# Minibinder variants against a stress-response A/B barrel protein

The target is the stress-response A/B barrel domain-containing protein from Mesangiospermae.

Target sequence: MGTFNHYVIVKFKDGAVVDELIQGLEKMVSRIDHVKSFEWGKDIESHDMLRQGFIHVFLMAFNGKEEFNAFQTHPNHLEFTEVFSPAIEKIVVLDFPSNLVKAPA

Starting binder sequence: SKILKKQIFKFGGVKMMIIKTDEYVEVSWRFIGKSEEPEAIQRMDANDPTEVLVPRIKFLFKIAASFVKDDVEITFILNGKEVKLKYKKK

Co-folded model of the target and the binder:
């Protein structure tokens, strides 16, 4: 009953209009039924050395790899990446099947 | 893993690499003359369809090309297909 997870950790370029990018991302996700859940946040706790300049984290879950692949090829996703990719200073992308050990309360 | 194909692209002070093995397709890029470590690297399942792999390669290409002053165009081969990627500066 695990998910397939798409985790994205980003440092945006100086001058990127981050609030608009996040709003666009939220809108894009809302249009794509394959996305089981989506959340994002900003680091507030880590010192610079530990976070290595990364601040934003975007976490998507899918019912399986097939749904993730459908997301990757979805026209709304492809369109959004055209505005998202140029705004990125650096990025980590992790795509993995979940190993759920402790279920949420 | 066994390397099946390695393609290297240099543009505007960026080195981008696409490596296909029997297990994965790996895309990476770095700034030439800065560090030997990639600025970005992604591995994908070699058995994923080409239509899934290409947009993921394009994503990293556009990030890398966004740091270059001039328009960038590359052409690579994946699974017997020729793929052309372009980035035009605003």
């Amino acid at each position: 009953m695990g998910t397939f997870n798409h985790y994205v950790i980003v440092k945006f370029k100086d001058g990127a209009v981050v609030d608009e990018l996040i709003q666009g991302l939220e809108k894009m996700v809302s249009r794509i039924d394959h996305v089981k859940s989506f959340e994002w946040g900003k680091d507030i706790e880590s010192h610079d050395m530990l976070r290595q300049g990364f601040i934003h984290v975007f976490l998507m879950a899918f019912n399986g790899k097939e749904e993730f692949n459908a997301f990757q090829t979805h026209p709304n996703h492809l369109e959004f990446t055209e505005v998202f990719s140029p705004a990125i200073e650096k990025i980590v992308v992790l795509d993995f099947p979940s190993n759920l050990v402790k279920a949420p309360a | 893993s066994k390397i099946l194909k390695k393609q290297i692209f240099k543009f505007g002070g960026v080195k981008m690499m696409i490596i296909k093995t029997d297990e994965y397709v790996e895309v990476s890029w770095r700034f030439i003359g800065k560090s030997e470590e990639p600025e970005a690297i992604q591995r994908m399942d070699a058995n994923d369809p080409t239509e899934v792999l290409v947009p993921r390669i394009k994503f990293l290409f556009k990030i890398a090309a966004s740091f270059v002053k001039d328009d960038v165009e590359i052409t690579f081969i994946l699974n017997g297909k020729e793929v052309k990627l372009k980035y035009k500066k605003k």

All structures and binding effects described here are computed predictions rather than measurements.

Variant 1. Binding is evaluated for R56M, which is predicted to hurt it badly. In the parent sequence, R56 on the binder's helix lies against target F68 and Q72 and forms a salt bridge with target D95. The variant cannot be placed reliably on the target, plausibly because methionine offers a long side chain but no charge to pair with the aspartate. R56 stays.

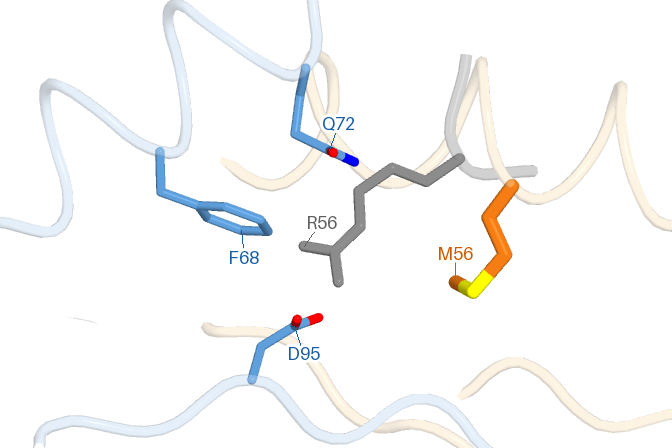
R56M overlaid on the parent's pose near target F68, Q72 and D95, with the old side chain gray, the new one orange and target residues blue. Each close-up shows one of several predicted models, with close polar atoms joined by dashes; the text counts only contacts that most of the models share.

Variant 2. The F67R variant is predicted to be a worse binder than the parent sequence. Binder F67, also on the helix, rests against target K13 and E89. Arginine hydrogen-bonds to the E89 backbone but brings its positive charge close to K13, and the repulsion probably outweighs that bond. F67 stays.

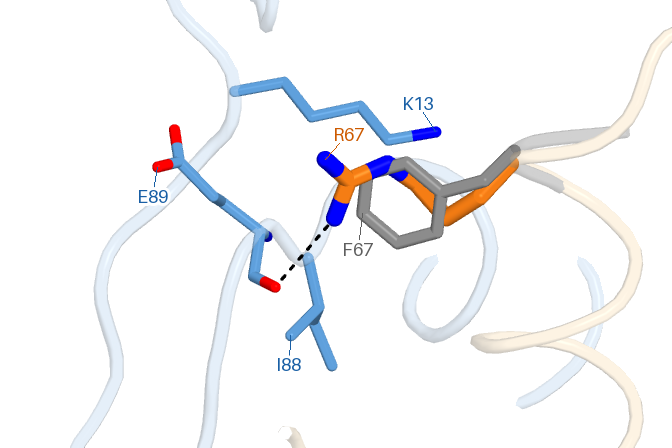
F67R with target K13, I88 and E89.

Variant 3. The A40G variant is a keeper, expected to bind the target better. Neither residue at this position in binder strand 4 makes a lasting contact with the target, so the contacts do not explain the gain. G40 enters the parent sequence.

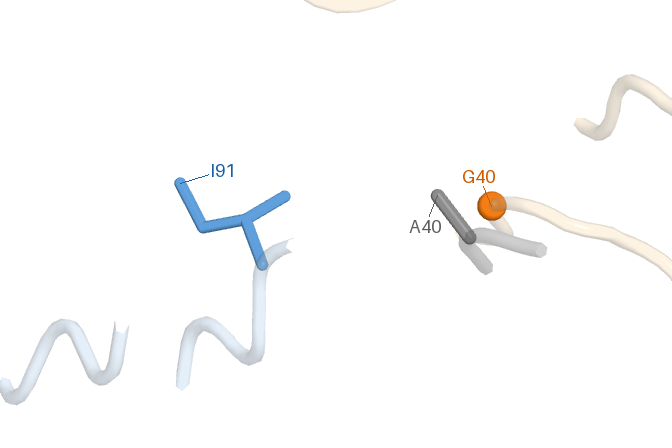
A40G beside target I91.

Variant 4. Binding is evaluated for L4M, V14I, G40Y and K62Y, which together sharply weaken it in the prediction. Binder positions 4 and 14 make no stable target contact, while Y40 now leans on target I91. Binder Y62 still touches target E82 but lacks the lysine's salt bridge. That is a likely cost, though no swap is tested separately, and none is kept.

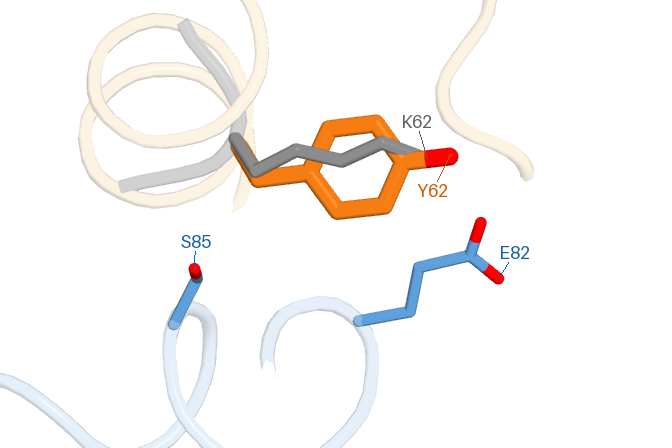
K62Y with target E82 and S85.

Variant 5. With M16L, K20E, E39D and R43V, the variant is a better predicted binder than the parent sequence. Binder positions 16 and 20 remain out of steady contact, and V43 only grazes target D95. New backbone hydrogen bonds join binder D39 to target I91 and binder I41 to target I91 and V93, and binder D48 gains a hydrogen bond to target N69. Pairing of strand 4 with the target's strand may explain the gain, which cannot be assigned to one swap. All four carry forward.

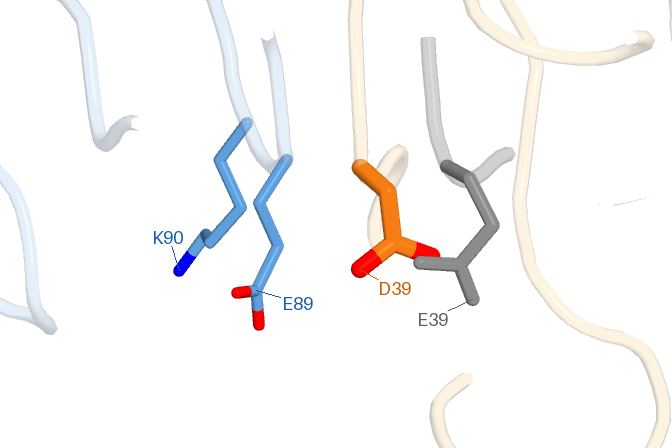
E39D with target E89 and K90.

Variant 6. The V52S and L60M variant is a keeper, modelled as binding better. On the binder's helix, S52 gives up valine's contact with target T73 but stays against target N69 and adds a hydrogen bond to it. Binder M60 settles onto target I91, which leucine hardly reaches. Either the polar match or the fuller hydrophobic contact could be responsible, and both swaps join the parent sequence.

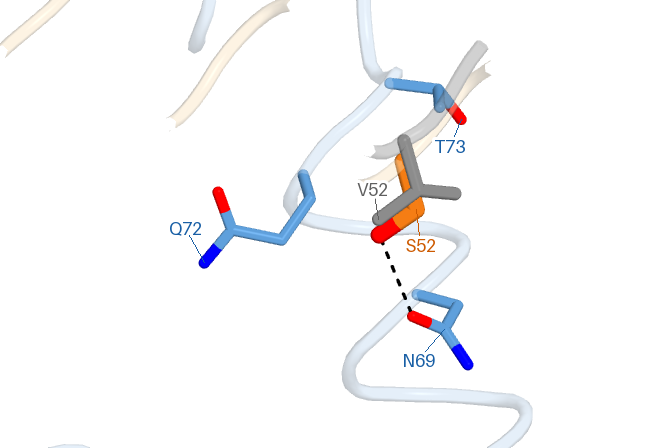
V52S with target N69, Q72 and T73.

Variant 7. Binding is evaluated for F67K, which is computed to hurt it. The lysine hydrogen-bonds to the backbone of target I88 but sits against target K13, which loses its hydrogen bond to binder S66. As with arginine, neighboring positive charges are the likely problem, and F67 stays.

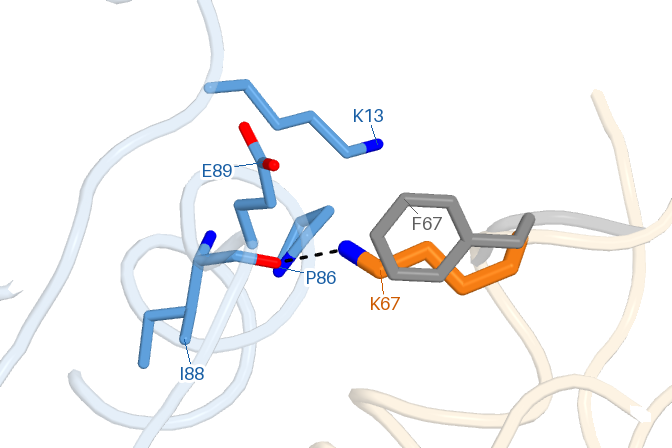
F67K with target K13, P86, I88 and E89.

Variant 8. The variant combining S52V and F67K is predicted to be a worse binder than the parent sequence. Binder V52 touches target N69, Q72 and T73 but cannot make serine's hydrogen bond. Binder K67 again sits near the like charge of target K13, and the bond from binder S66 is again lost. Restoring valine does not rescue the lysine, and neither is kept.

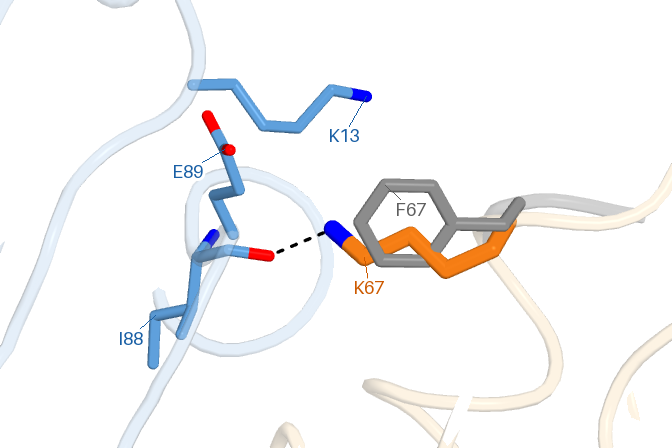
F67K with target K13, I88 and E89.

Variant 9. The I63V variant shows no real gain or loss in predicted binding. On the binder's helix, the shorter valine keeps contact with target S85 and I88 but no longer reaches I91, suggesting that this particular contact is dispensable. The parent sequence retains I63.

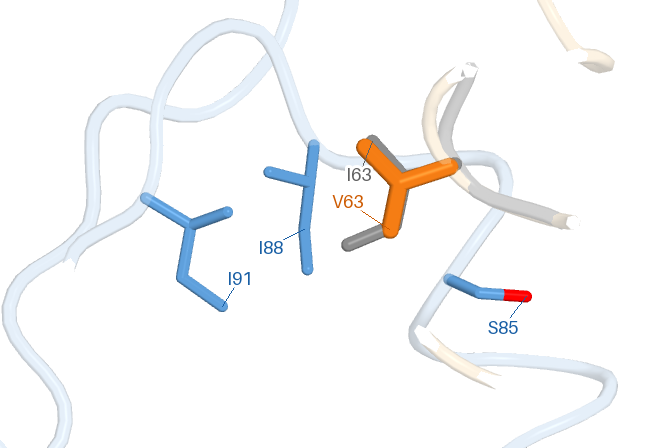
I63V with target S85, I88 and I91.

Variant 10. Binding is evaluated for D39Q, I41M, S66W and F67W, which together are predicted to hurt it. The strand pairing survives, and hydrogen bonds appear from binder Q39 to the target E89 backbone and from binder Q42 to target D95. However, binder M41 loses contact with target V92, W66 lacks serine's hydrogen bond to target K13, and W67 no longer rests on target E89. Any of these losses could matter, and the set is dropped.

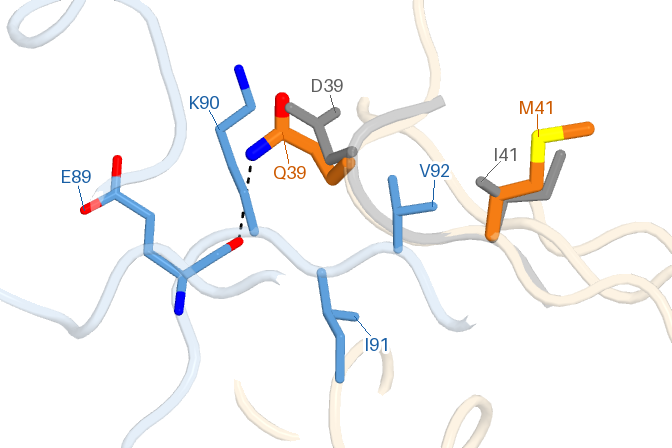
I41M and D39Q with target E89, K90, I91 and V92.

Variant 11. With D48I, P49H, M60W and S66Q, the variant is a far worse predicted binder than the parent sequence and is discarded. No dependable bound structure emerges, so the cause is uncertain. D48I removes a binder loop charge that pairs with target K65, and tryptophan may be too bulky where binder M60 meets target I91. The other swaps alter residues that lie by target N69 and K13.

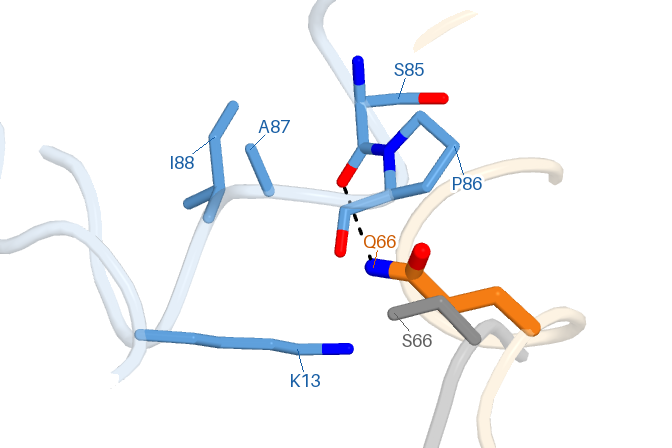
S66Q with target K13, S85, P86, A87 and I88.

Variant 12. The F59I variant is dropped, as it is expected to bind worse. From the binder's helix, F59 spans target T81, F84, S85, I88 and I91, whereas isoleucine reaches only T81. The aromatic ring appears to fill this largely hydrophobic site, and a new hydrogen bond from binder Q42 to target D95 does not make up for it.

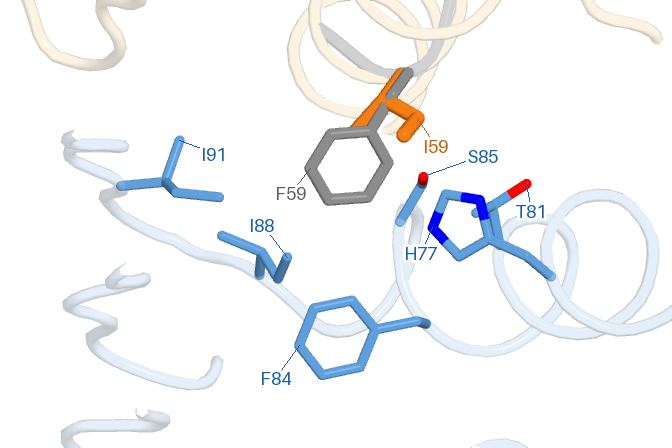
F59I with target H77, T81, F84, S85, I88 and I91.

Variant 13. Binding is evaluated for Y87I, which neither helps nor hurts appreciably in the prediction. Y87 in binder strand 6 only brushes target P86, so there seems little to lose when isoleucine falls out of contact. Y87 stays.

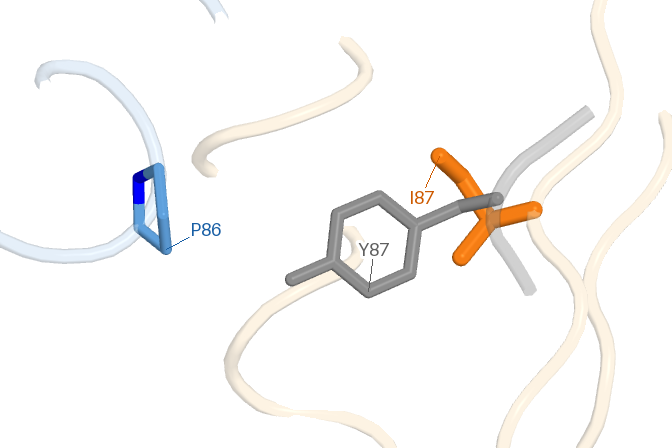
Y87I beside target P86.

Variant 14. The D45N, D48E, S66P and Y87F variant is computed to be a much worse binder than the parent sequence, and its position on the target is unresolved. In the parent, binder D45 and D48 both form salt bridges with target K65; the swaps neutralize one residue and lengthen the other. Proline at binder position 66 removes the hydroxyl near target K13 and may distort the helix. These effects cannot be separated, and nothing carries forward.

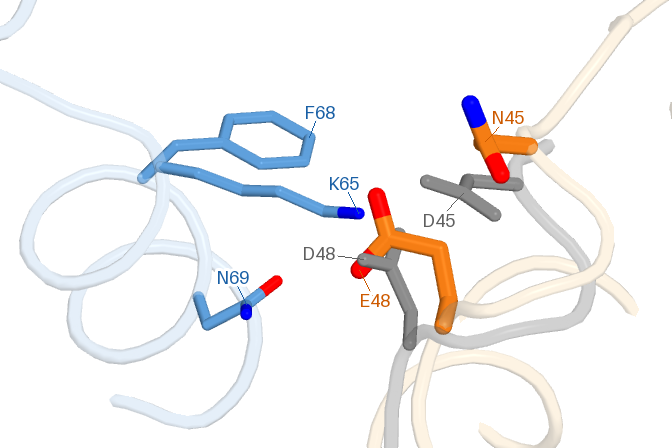
D48E and D45N with target K65, F68 and N69.

Variant 15. The P55F variant is dropped, with weaker predicted binding. On the binder's helix, phenylalanine keeps proline's contact with target L78 and adds T73, while binder Q42, P49 and E51 also gain contacts. Yet the salt bridge from binder R56 to target D95 disappears, suggesting that the larger ring shifts the interface at the expense of a more valuable interaction.

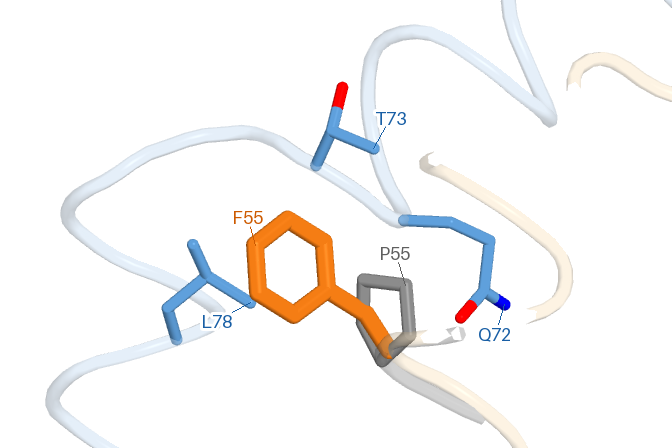
P55F with target Q72, T73 and L78.

Variant 16. Binding is evaluated for E51P, which is predicted to leave it about the same. Both residues only skim target T73, so this position on the binder's helix probably contributes little to the interface. E51 stays.

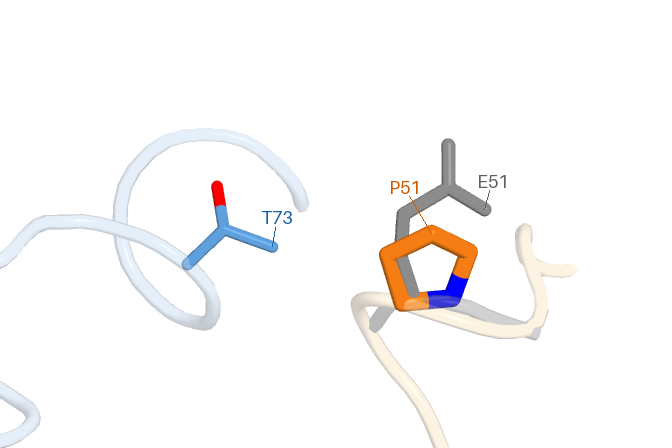
E51P beside target T73.

Variant 17. With D39E, S52V, R56K and K62M, the variant is expected to be a far worse binder than the parent sequence. Binder E39 keeps the backbone bond to target I91, but V52 loses the hydrogen bond to target N69. Binder K56 still lies along target F68 and Q72 without bridging to D95, and binder M62 touches target E82 and S85 with no charge to offer. The combined polar losses probably explain the result, and the set is rejected.

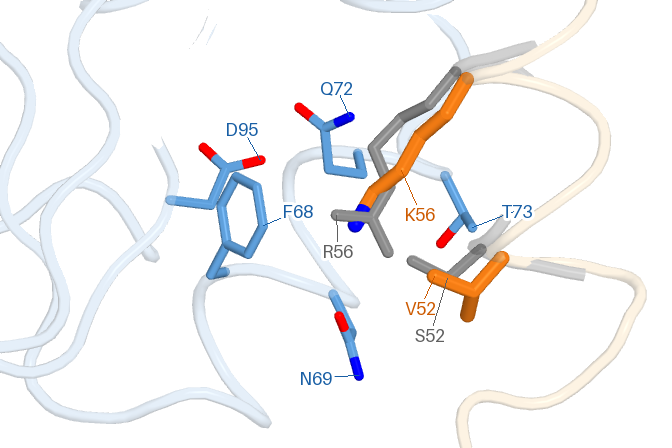
R56K and S52V with target F68, N69, Q72, T73 and D95.

Variant 18. The M17T, R56K, K62R and F67R variant is dropped, being modelled as binding far worse. Binder position 17 has no stable target contact, and R62 preserves the salt bridge to target E82. Suspicion therefore falls on binder K56, which again fails to pair with target D95, and binder R67, which sits near target K13. The hydrogen bond from binder S52 to target N69 also goes.

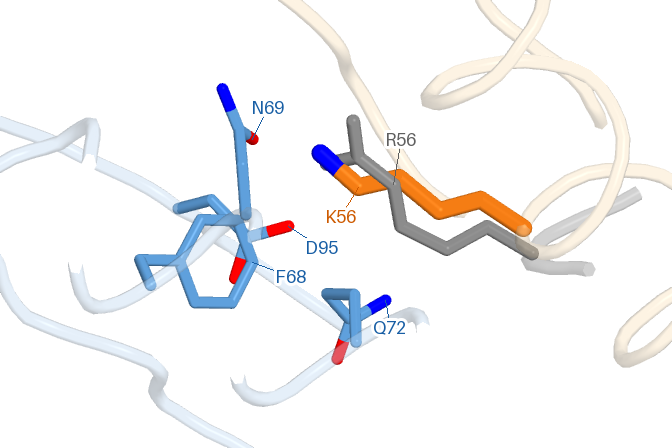
R56K with target F68, N69, Q72 and D95.

Variant 19. Binding is evaluated for E36D, G40E, S52V and F67N, which together are predicted to hurt it severely. Binder E40 reaches target K90 and the I91 backbone, but binder D39 and I41 lose their backbone bonds to I91, and I41 leaves target V92. Binder V52 gives up the hydrogen bond to target N69, N67 scarcely meets target K13, and loop position 36 remains without steady contact. Disrupted strand pairing is one plausible cause among several, and no swap is kept.

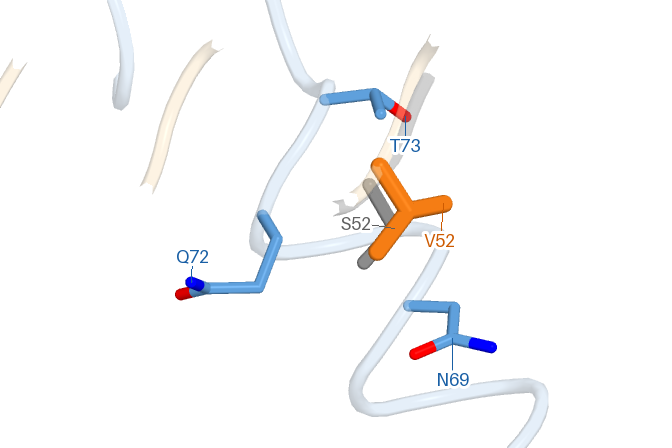
S52V with target N69, Q72 and T73.

The best design overall is variant 6, which carries M16L, K20E, E39D, A40G, R43V, V52S and L60M. It is predicted to bind far better than the starting design, and its interface is modelled with confidence.

Final binder sequence: SKILKKQIFKFGGVKLMIIETDEYVEVSWRFIGKSEEPDGIQVMDANDPTESLVPRIKFMFKIAASFVKDDVEITFILNGKEVKLKYKKK

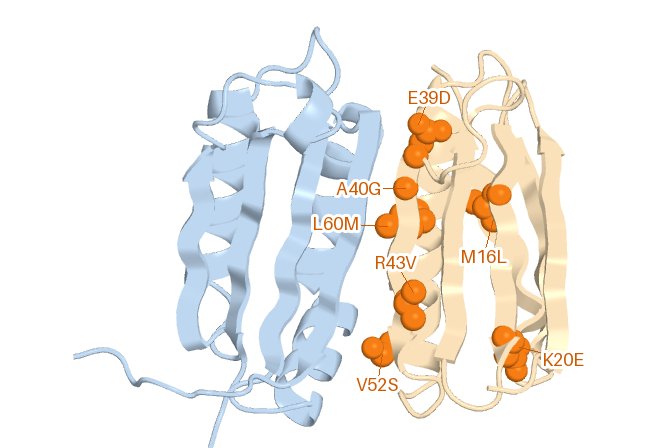
The whole final complex, with the target pale blue, the binder pale orange and side chains that differ from the start as orange spheres.

The predictions favor a binder that lays a helix across the target and pairs a strand with target I91 and V93. Single swaps give the clearest support to three residues on the binder's helix: arginine at 56 to pair with target D95, phenylalanine at 59 to fill the site around target F84, I88 and I91, and phenylalanine at 67 against target K13 and E89. On the binder's strand, glycine is preferred to alanine at 40.

Combined swaps give less direct support to binder S52 facing target N69, M60 on target I91, backbone pairing through binder positions 39 and 41, aspartates at 45 and 48 beside target K65, and a positive charge at 62 opposite target E82. Binder positions 51, 63 and 87 tolerate the swaps tried. The predictions argue against a positive charge at binder position 67, a smaller side chain at 59, a bulky ring at 55, and extra contacts gained at the cost of a salt bridge or the strand pairing.